# Recognition of a Nudix hydrolase domain by an antibody Fv

The target was a Nudix hydrolase domain-containing protein from Bacillota: MKYIMMNMVRILNGSQVVVLDKKKKWGWEGLTFPGGKVEPNESFVDAAIREVKEETNLDINKLVLNGVIQWVDLTRDETQVGLLYTTKNVNGKLVEENREGKLFWCDYNEFIDMDGKSDSMADILTIFNGENTEIVKYYENDKEVKKTILSRNEG

The starting binder was an antibody Fv: VH: QVQLVQSGAEVKKPGASVKVSCKGSGYTFTDYDIHWVRQAPGQRLEWIGEIDPESGFAYYNQKFKGRVTLTVDISASTAYMELSSLRSEDTAVYYCARFELLRKSEPGFDVWGQGTLVTVSS VL: DVVMTQSPLSLPVTPGEPASISCRSSQSLLRFFEYGSLNWYLQKPGQSPQLLIYGISNRASGVPDRFSGSGSGTDFTLKISRVEAEDVGVYYCMQATPKVDTFGQGTKVEIK

Computed backbone of the complex, before any changes:
């Protein structure tokens, strides 16, 4: 079993959030938040700050961990672990496009109601809103076959 | 017949620029990114960058940042790579290749141009 | 920066024998958040590269079933079950990520 550590950052400025609209050619297409891989010898927070800088040109700090999501690939015996952070401390000018797609500021409540979010964003948003702390999604032959959820108040 | 046809060989002096064209035919040009890859004599393939013909957005290997410019002319189904401030190390065969944007088929460089030899010598 | 390392760099073969080429990446191939692709290309003498294998193990259209790919994470293998004379050339692995596309050094397969 190989584990690959990833991050995703919900970047807030007042009522606005940074949204990435991923192109179909990258898979996992649609509206999502910036994020990426934790590299060797990086702290999880440093990796998230680096990924945001590389993808958006924004400088962030004071990240809060909201929870974790796992994608378990039973066919390939691999797991990606997504560490989900929020920050309200952001500086710089957002770039309008990167290799993965288009970037923009969006009203958070409008974003929540929008169609066209990437796969798993509905589950991820339940962690960001404080309802759940952990979600595990199991895949067999590229199809989700099971999901387990840990709610915040589950005792 | 799906093809990418490139412009002919070029001989340049150090400090000059070169512009290589890549004309697509037999398919919907805006459904595929155009990538550029070079191969110096006896060396490995080296990725230069890509351009999304629909948006015009180009993304570059940092090694070439500031010296390479990728553009498209959708009406001519043609992509262009311009490399400036040429050095002798830039002597290579330059290829264009396509990559599907819609992820409907095989994710890879499935069609390549014939290559364009660019020679940089004093 | 992603580094792709192939082994061996030169592979003389007798027709009918199997061949195996390994490719190691400095960066794990990812499936979520990132388009992860590990592809194999063949450049026959005097030709442009051609796609052999995409997505680690899928043969491109028209590629004979004697070619197979496998691997995960950082370690990948291309196998030719029985080499034929037309299989000579330089084989490249390539990792495509949203940030960079990187080729290996190439493995020259030739008839001995």
């Amino acid at each position: 079993m190989k584990y690959i550590m990833m991050n995703m950052v919900r970047i807030l400025n007042g009522s606005q959030v940074v949204v990435l609209d991923k192109k179909k050619k990258w898979g996992w297409e649609g509206l999502t938040f910036p994020g990426g891989k934790v590299e060797p010898n990086e702290s999880f927070v440093d990796a998230a700050i680096r990924e945001v800088k590389e993808e958006t040109n924004l400088d962030i700090n004071k990240l809060v961990l909201n929870g974790v999501i796992q994608w378990v690939d039973l066919t390939r015996d691999e797991t990606q672990v997504g560490l989900l952070y929020t920050t309200k401390n952001v500086n710089g000018k957002l770039v309008e496009e990167n290799r993965e797609g288009k970037l923009f500021w969006c009203d958070y409540n409008e974003f929540i109601d929008m169609d066209g979010k990437s796969d798993s964003m509905a589950d991820i948003l339940t962690i960001f809103n404080g309802e759940n702390t952990e979600i595990v999604k199991y895949y067999e032959n590229d199809k989700e076959v099971k999901k387990t959820i840990l709610s915040r108040n589950e005792g | 017949q799906v093809q990418l046809v490139q412009s002919g060989a070029e001989v340049k002096k150090p400090g000059a620029s070169v512009k290589v064209s890549c004309k697509g035919s037999g398919y919907t040009f805006t459904d595929y990114d155009i990538h550029w890859v070079r191969q110096a004599p006896g060396q490995r393939l080296e990725w230069i960058g890509e351009i999304d013909p629909e948006s015009g957005f180009a993304y570059y290997n940092q090694k070439f940042k500031g010296r390479v410019t990728l553009t498209v002319d959708i009406s001519a189904s043609t992509a262009y790579m311009e490399l400036s401030s040429l050095r002798s190390e830039d002597t290579a065969v330059y290829y264009c290749a396509r990559f599907e944007l819609l992820r409907k088929s095989e994710p890879g460089f499935d069609v390549w141009g014939q290559g364009t030899l660019v020679t940089v010598s004093s | 920066d992603v580094v792709m390392t192939q082994s061996p760099l030169s592979l003389p073969v007798t027709p009918g024998e199997p061949a195996s080429i390994s490719c190691r990446s400095s960066q794990s191939l990812l499936r979520f958040f990132e388009y992860g692709s590990l592809n194999w290309y063949l450049q026959k003498p005097g030709q442009s590269p051609q796609l052999l294998i995409y997505g680690i193990s899928n043969r491109a259209s028209g590629v004979p079933d004697r070619f197979s790919g496998s691997g995960s994470g950082t370690d990948f293998t291309l196998k030719i079950s029985r080499v034929e004379a037309e299989d000579v050339g330089v084989y490249y692995c390539m990792q495509a990520t949203p940030k960079v596309d990187t080729f290996g050094q190439g493995t020259k397969v030739e008839i001995k």

Numbering is sequential along each chain. Binder residues are marked VH or VL, and unmarked residues belong to the target. All structures and outcomes here are computed predictions, which real binding may not follow.

The site combined a largely nonpolar strand surface (M6, M8, W71), a lysine-rich loop (K23 to W28), a loop centred on R99, and a charged helix (R50 to E55). Initially, CDR-L1 covered the strands, both chains met the lysine-rich loop, and CDR-H2 and CDR-L3 enclosed R99. Each trial modified the best design so far, called the parent.

## Trial 1. VH R103E

In predicted binding, VH R103E left the binder on par with the parent, which was retained. Neither residue made lasting contact with the target from this CDR-H3 position, probably explaining why charge reversal mattered so little.

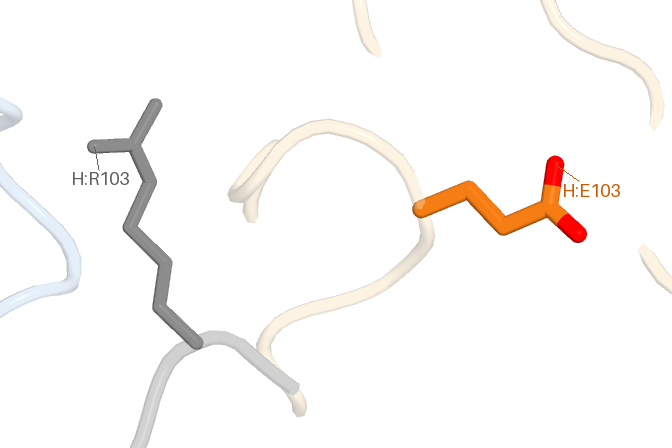
VH R103E, with the parent overlaid on the new pose; close-ups show old side chains in gray, new ones in orange and any target residues in blue. Here and below, any dashes link polar atoms that lie close in one sampled model; some don't hold up in repeat predictions, and the text doesn't count them.

## Trial 2. VH R103S + VL R31Y + VL F32T

For VH R103S + VL R31Y + VL F32T, binding was expected to roughly match the parent's, and the parent stayed. In CDR-L1, VL Y31 gave up salt bridges to D73 and D142, while VL T32 lost aromatic packing against W71 and Y139. VH S103 remained unengaged, and the pose shifted. The contacts do not explain why these losses were tolerated.

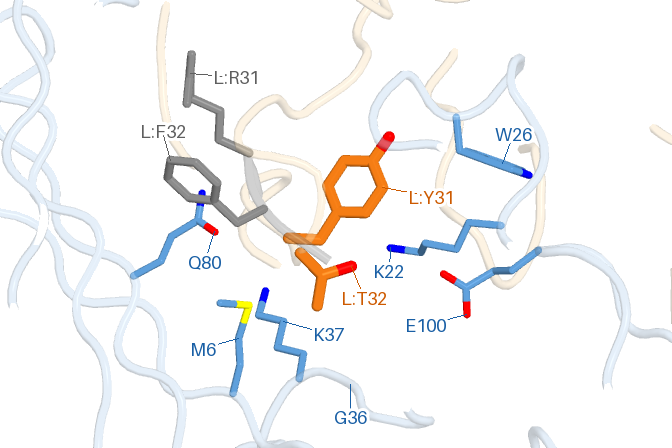
VL R31Y + VL F32T, shown with M6, W26 and Q80.

## Trial 3. VL Y35G

Following VL Y35G, the target was predicted to be bound better, and this variant became the parent. The CDR-L1 tyrosine had rested against W26, whereas glycine formed a backbone-to-backbone hydrogen bond with it. Neighbouring VL E34 also reached M6 and the K37 backbone. Removing the side chain plausibly let the loop settle closer.

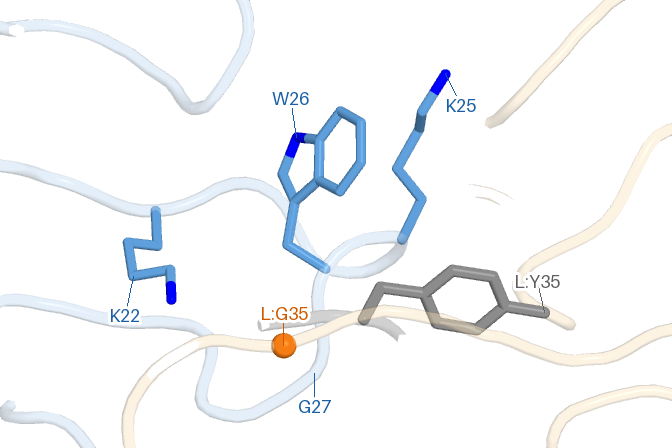
VL Y35G, shown with K25, W26 and G27.

## Trial 4. VH F57T + VH Y59K + VL F33Y

In modelled binding, VH F57T + VH Y59K + VL F33Y made the binder far inferior to the parent and was dropped. No reliable pose emerged. In the parent's CDR-H2, VH F57 had lain against E97 and N98, and VH Y59 against R99, while VL F33 had nestled among M6, M8, W28 and W71. Lost rings, a lysine beside R99 or a hydroxyl in nonpolar surroundings could each have contributed.

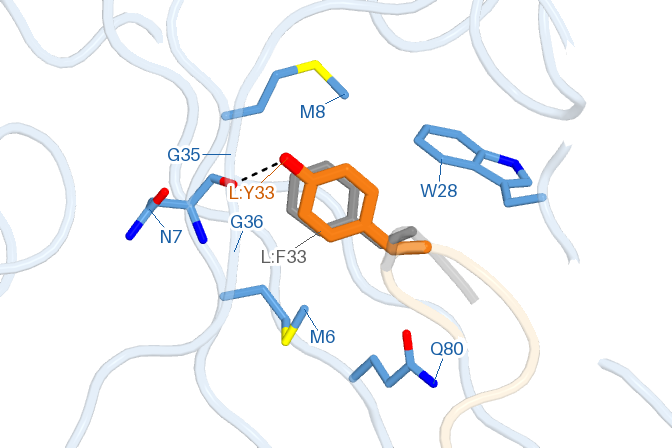
VL F33Y, shown with M6, M8 and W28.

## Trial 5. VH S105W + VL F33V

For VH S105W + VL F33V, expected binding was weaker than the parent's, so neither mutation was kept. The pose moved, and the CDR-H3 tryptophan reached G27, W28 and D142, where serine had only grazed K24. VL V33 retained M6 and W71 but lost M8 and W28. Valine may have underfilled this pocket, although its effect was not isolated.

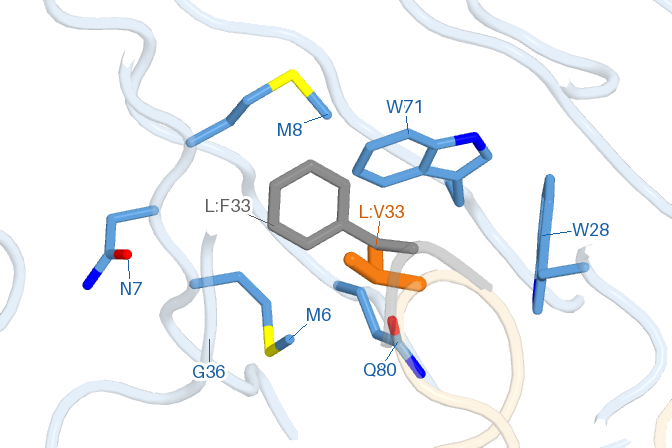
VL F33V, shown with M6, M8, W28 and W71.

## Trial 6. VH D33E + VL G35T + VL K99Y

After VH D33E + VL G35T + VL K99Y, the target was predicted to be bound less well, and the parent stood. In CDR-H1, VH E33 bridged to K25 as well as K23. In CDR-L3, VL Y99 hydrogen-bonded to E51 and removed a positive charge near R50. VL T35 still bonded to the W26 backbone, but nearby CDR-L1 backbone bonds to K22 and Q80 disappeared, perhaps outweighing the gains.

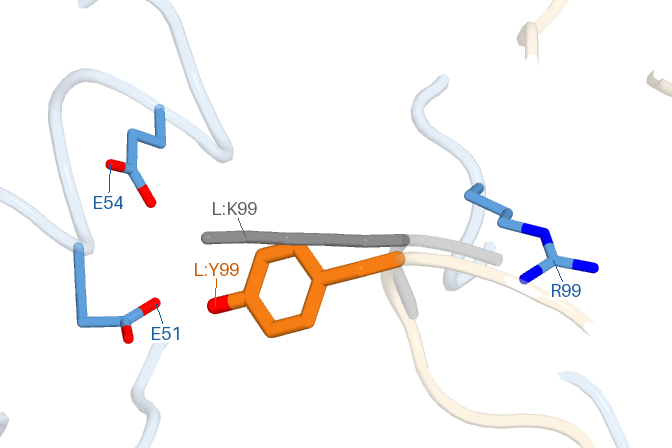
VL K99Y, shown with E51, E54 and R99.

## Trial 7. VL R31D

VL R31D made the binder inferior in computed binding and was discarded. Arginine had formed a salt bridge with D142 and a backbone hydrogen bond to Q80. Aspartate instead paired with K37 and bonded through its backbone to W28. Several VH contacts also rearranged, so the cost may have extended beyond CDR-L1.

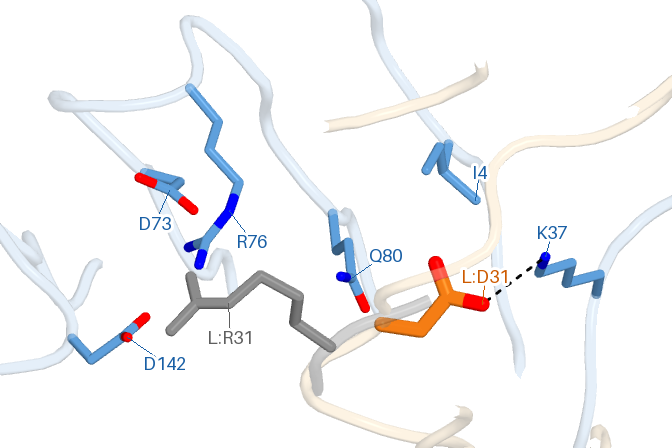
VL R31D, shown with K37, Q80 and D142.

## Trial 8. VH R103S

For VH R103S alone, binding was expected to be weaker than the parent's, and arginine stayed. Unlike in the starting design, VH R103 here formed a salt bridge with D21, hydrogen-bonded to K22 and K24, and lay against E29. Serine held none of these contacts, suggesting that the arginine's value depended on the surrounding design.

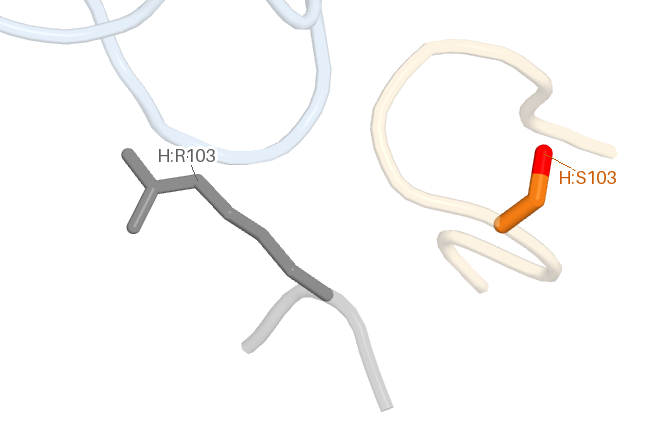
VH R103S, with the parent superimposed on the new pose.

## Trial 9. VH Y59R + VL T97E

Following VH Y59R + VL T97E, predicted binding was far worse, and the pair was rejected. The variant could not be placed with confidence. Both original residues had held R99, VH Y59 by packing and VL T97 through its CDR-L3 backbone. The new arginine may have repelled R99, though the glutamate could also have been responsible.

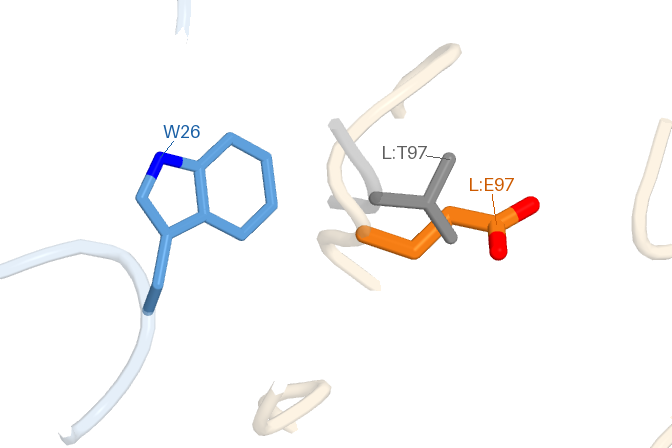
VL T97E, shown with W26.

## Trial 10. VH E50R + VH F57Y

In predicted binding, VH E50R + VH F57Y was far inferior to the parent, which remained in place. Again the pose was uncertain. VH E50 in CDR-H2 had formed salt bridges with K25 and R99, so arginine would face like charges. That seems a likelier cause than the added hydroxyl near E97 and N98, but the mutations were not separated.

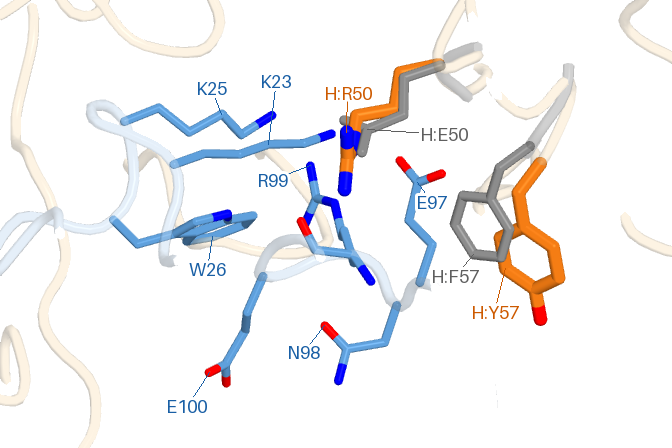
VH E50R + VH F57Y laid onto the parent's pose, shown with K25, E97, N98 and R99.

## Trial 11. VH Y59W

For VH Y59W, expected binding was on par with the parent's, and tyrosine was kept. The larger ring preserved packing against R99 and extended to E97 and N98, while VH F57 lost touch with N98. Either aromatic residue apparently offered a suitable face to R99.

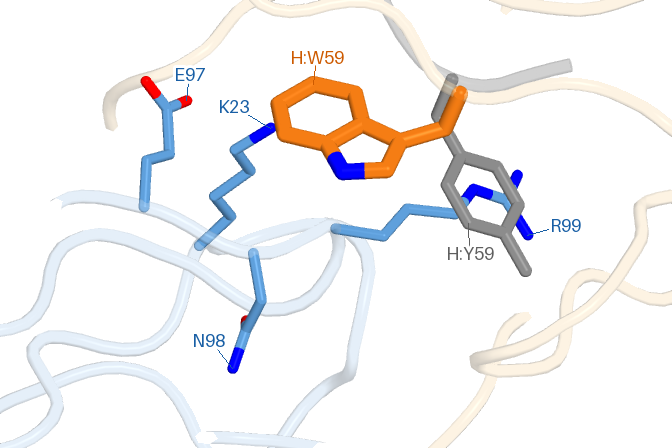
VH Y59W, shown with E97, N98 and R99.

## Trial 12. VL S37D

After VL S37D, the target was predicted to be bound about as well as before, leaving the parent unchanged. This CDR-L1 serine had only brushed K25, and aspartate formed no stable contact. An opposite charge nearby was evidently insufficient to create a salt bridge.

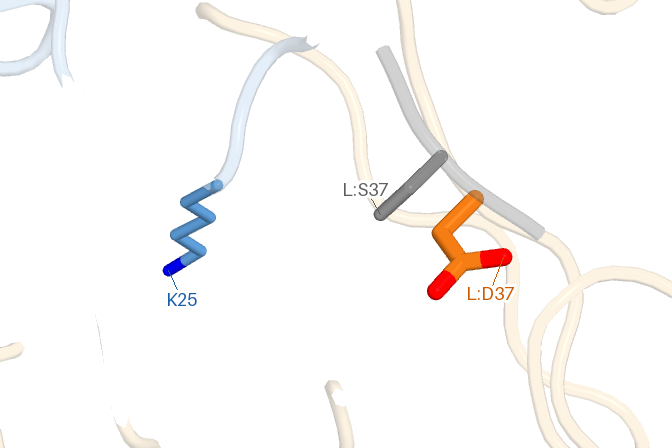
VL S37D, shown with K25.

## Trial 13. VH D33E + VH D52N

In modelled binding, VH D33E + VH D52N made the binder superior to the parent, and both were carried forward. VH E33 preserved the salt bridge to K23. In CDR-H2, VH D52 had sat against the similarly charged E97, whereas neutral asparagine hydrogen-bonded to it. Relief of repulsion is plausible, though neither mutation was tested alone. The VL G35 bond to W26 was absent, so it may not be glycine's whole advantage.

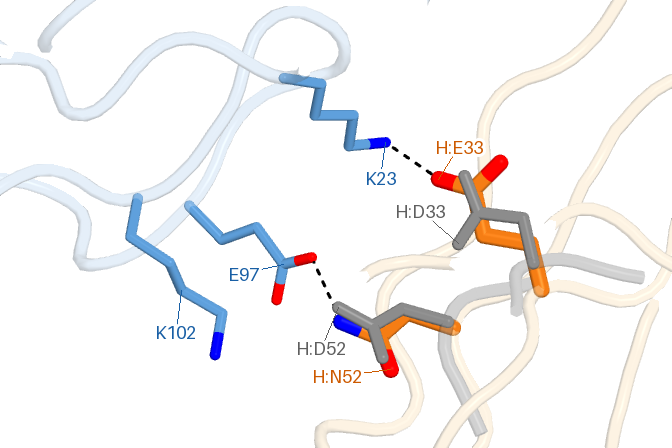
VH D33E + VH D52N, shown with K23, E97 and K102.

## Trial 14. VH F99D + VH R103S + VL A96S

For VH F99D + VH R103S + VL A96S, binding was expected to be stronger, and the variant became the parent. In CDR-H3, VH D99 replaced packing against K25 with a salt bridge. In CDR-L3, VL S96 hydrogen-bonded to W26, which alanine had scarcely reached. VH S103 surrendered the D21 salt bridge. Since that mutation had been unfavourable alone, its companions probably supplied the gain.

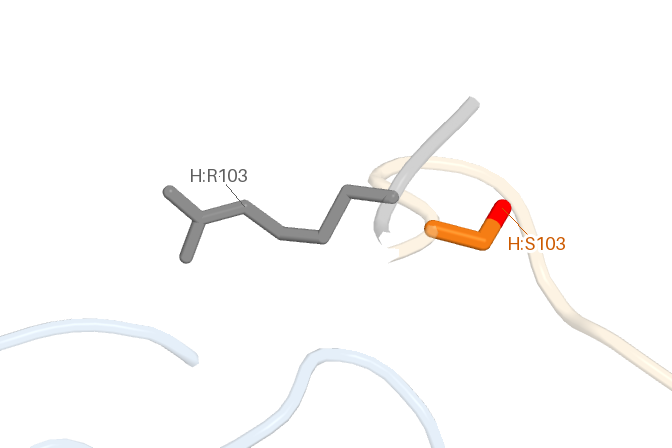
VH R103S, with the preceding parent overlaid on this variant's pose.

## Trial 15. VL G35W

Following VL G35W, the target was predicted to be bound worse than by the parent, so glycine remained. Tryptophan lay against W26 and E100 but lost the backbone bond to W26, which this parent had regained. As with tyrosine, added packing apparently did not repay the loss of a close backbone approach.

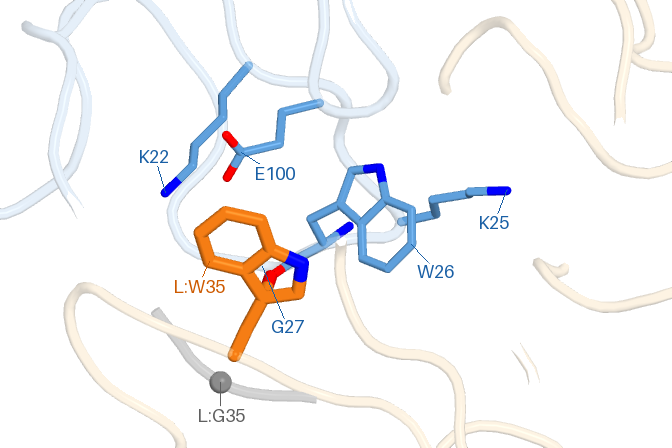
VL G35W, shown with W26 and E100.

## What the target asks of a binder

The best design carried VH D33E + VH D52N + VH F99D + VH R103S + VL Y35G + VL A96S and was predicted to bind far better than the start.

Its sequence was: VH: QVQLVQSGAEVKKPGASVKVSCKGSGYTFTDYEIHWVRQAPGQRLEWIGEINPESGFAYYNQKFKGRVTLTVDISASTAYMELSSLRSEDTAVYYCARDELLSKSEPGFDVWGQGTLVTVSS VL: DVVMTQSPLSLPVTPGEPASISCRSSQSLLRFFEGGSLNWYLQKPGQSPQLLIYGISNRASGVPDRFSGSGSGTDFTLKISRVEAEDVGVYYCMQSTPKVDTFGQGTKVEIK

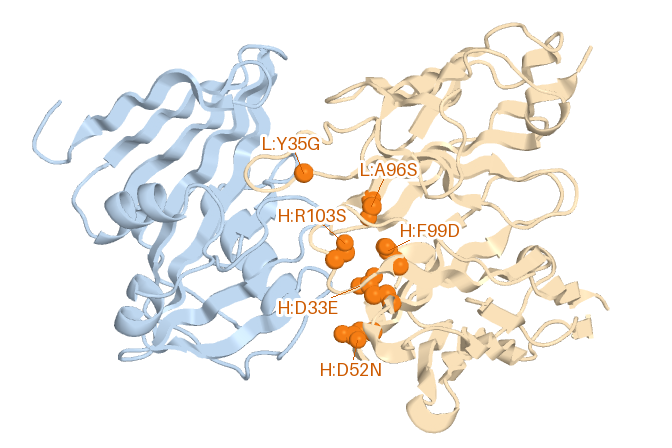
The final complex, with the target pale blue, the binder pale orange and the mutated side chains as orange spheres.

Around R99, the predictions favoured acidic partners at VH E50 and VL D101, with tyrosine or tryptophan at VH position 59. Beside E97, they favoured neutral, polar VH N52 and the ring of VH F57. The lysine-rich loop was best matched by acids at VH positions 33 and 99, with glycine at VL position 35 and serine at VL position 96 bonding to W26. VL F33 filled the nonpolar pocket on the strands. Several of these preferences rest on combined mutations or on contacts alone.

The predictions argued against bulk at VL position 35, aspartate at VL position 31 and, less certainly, replacing VL F33. Above all, they disfavoured positive charge facing R99, a feature shared by every variant with a large predicted loss of binding.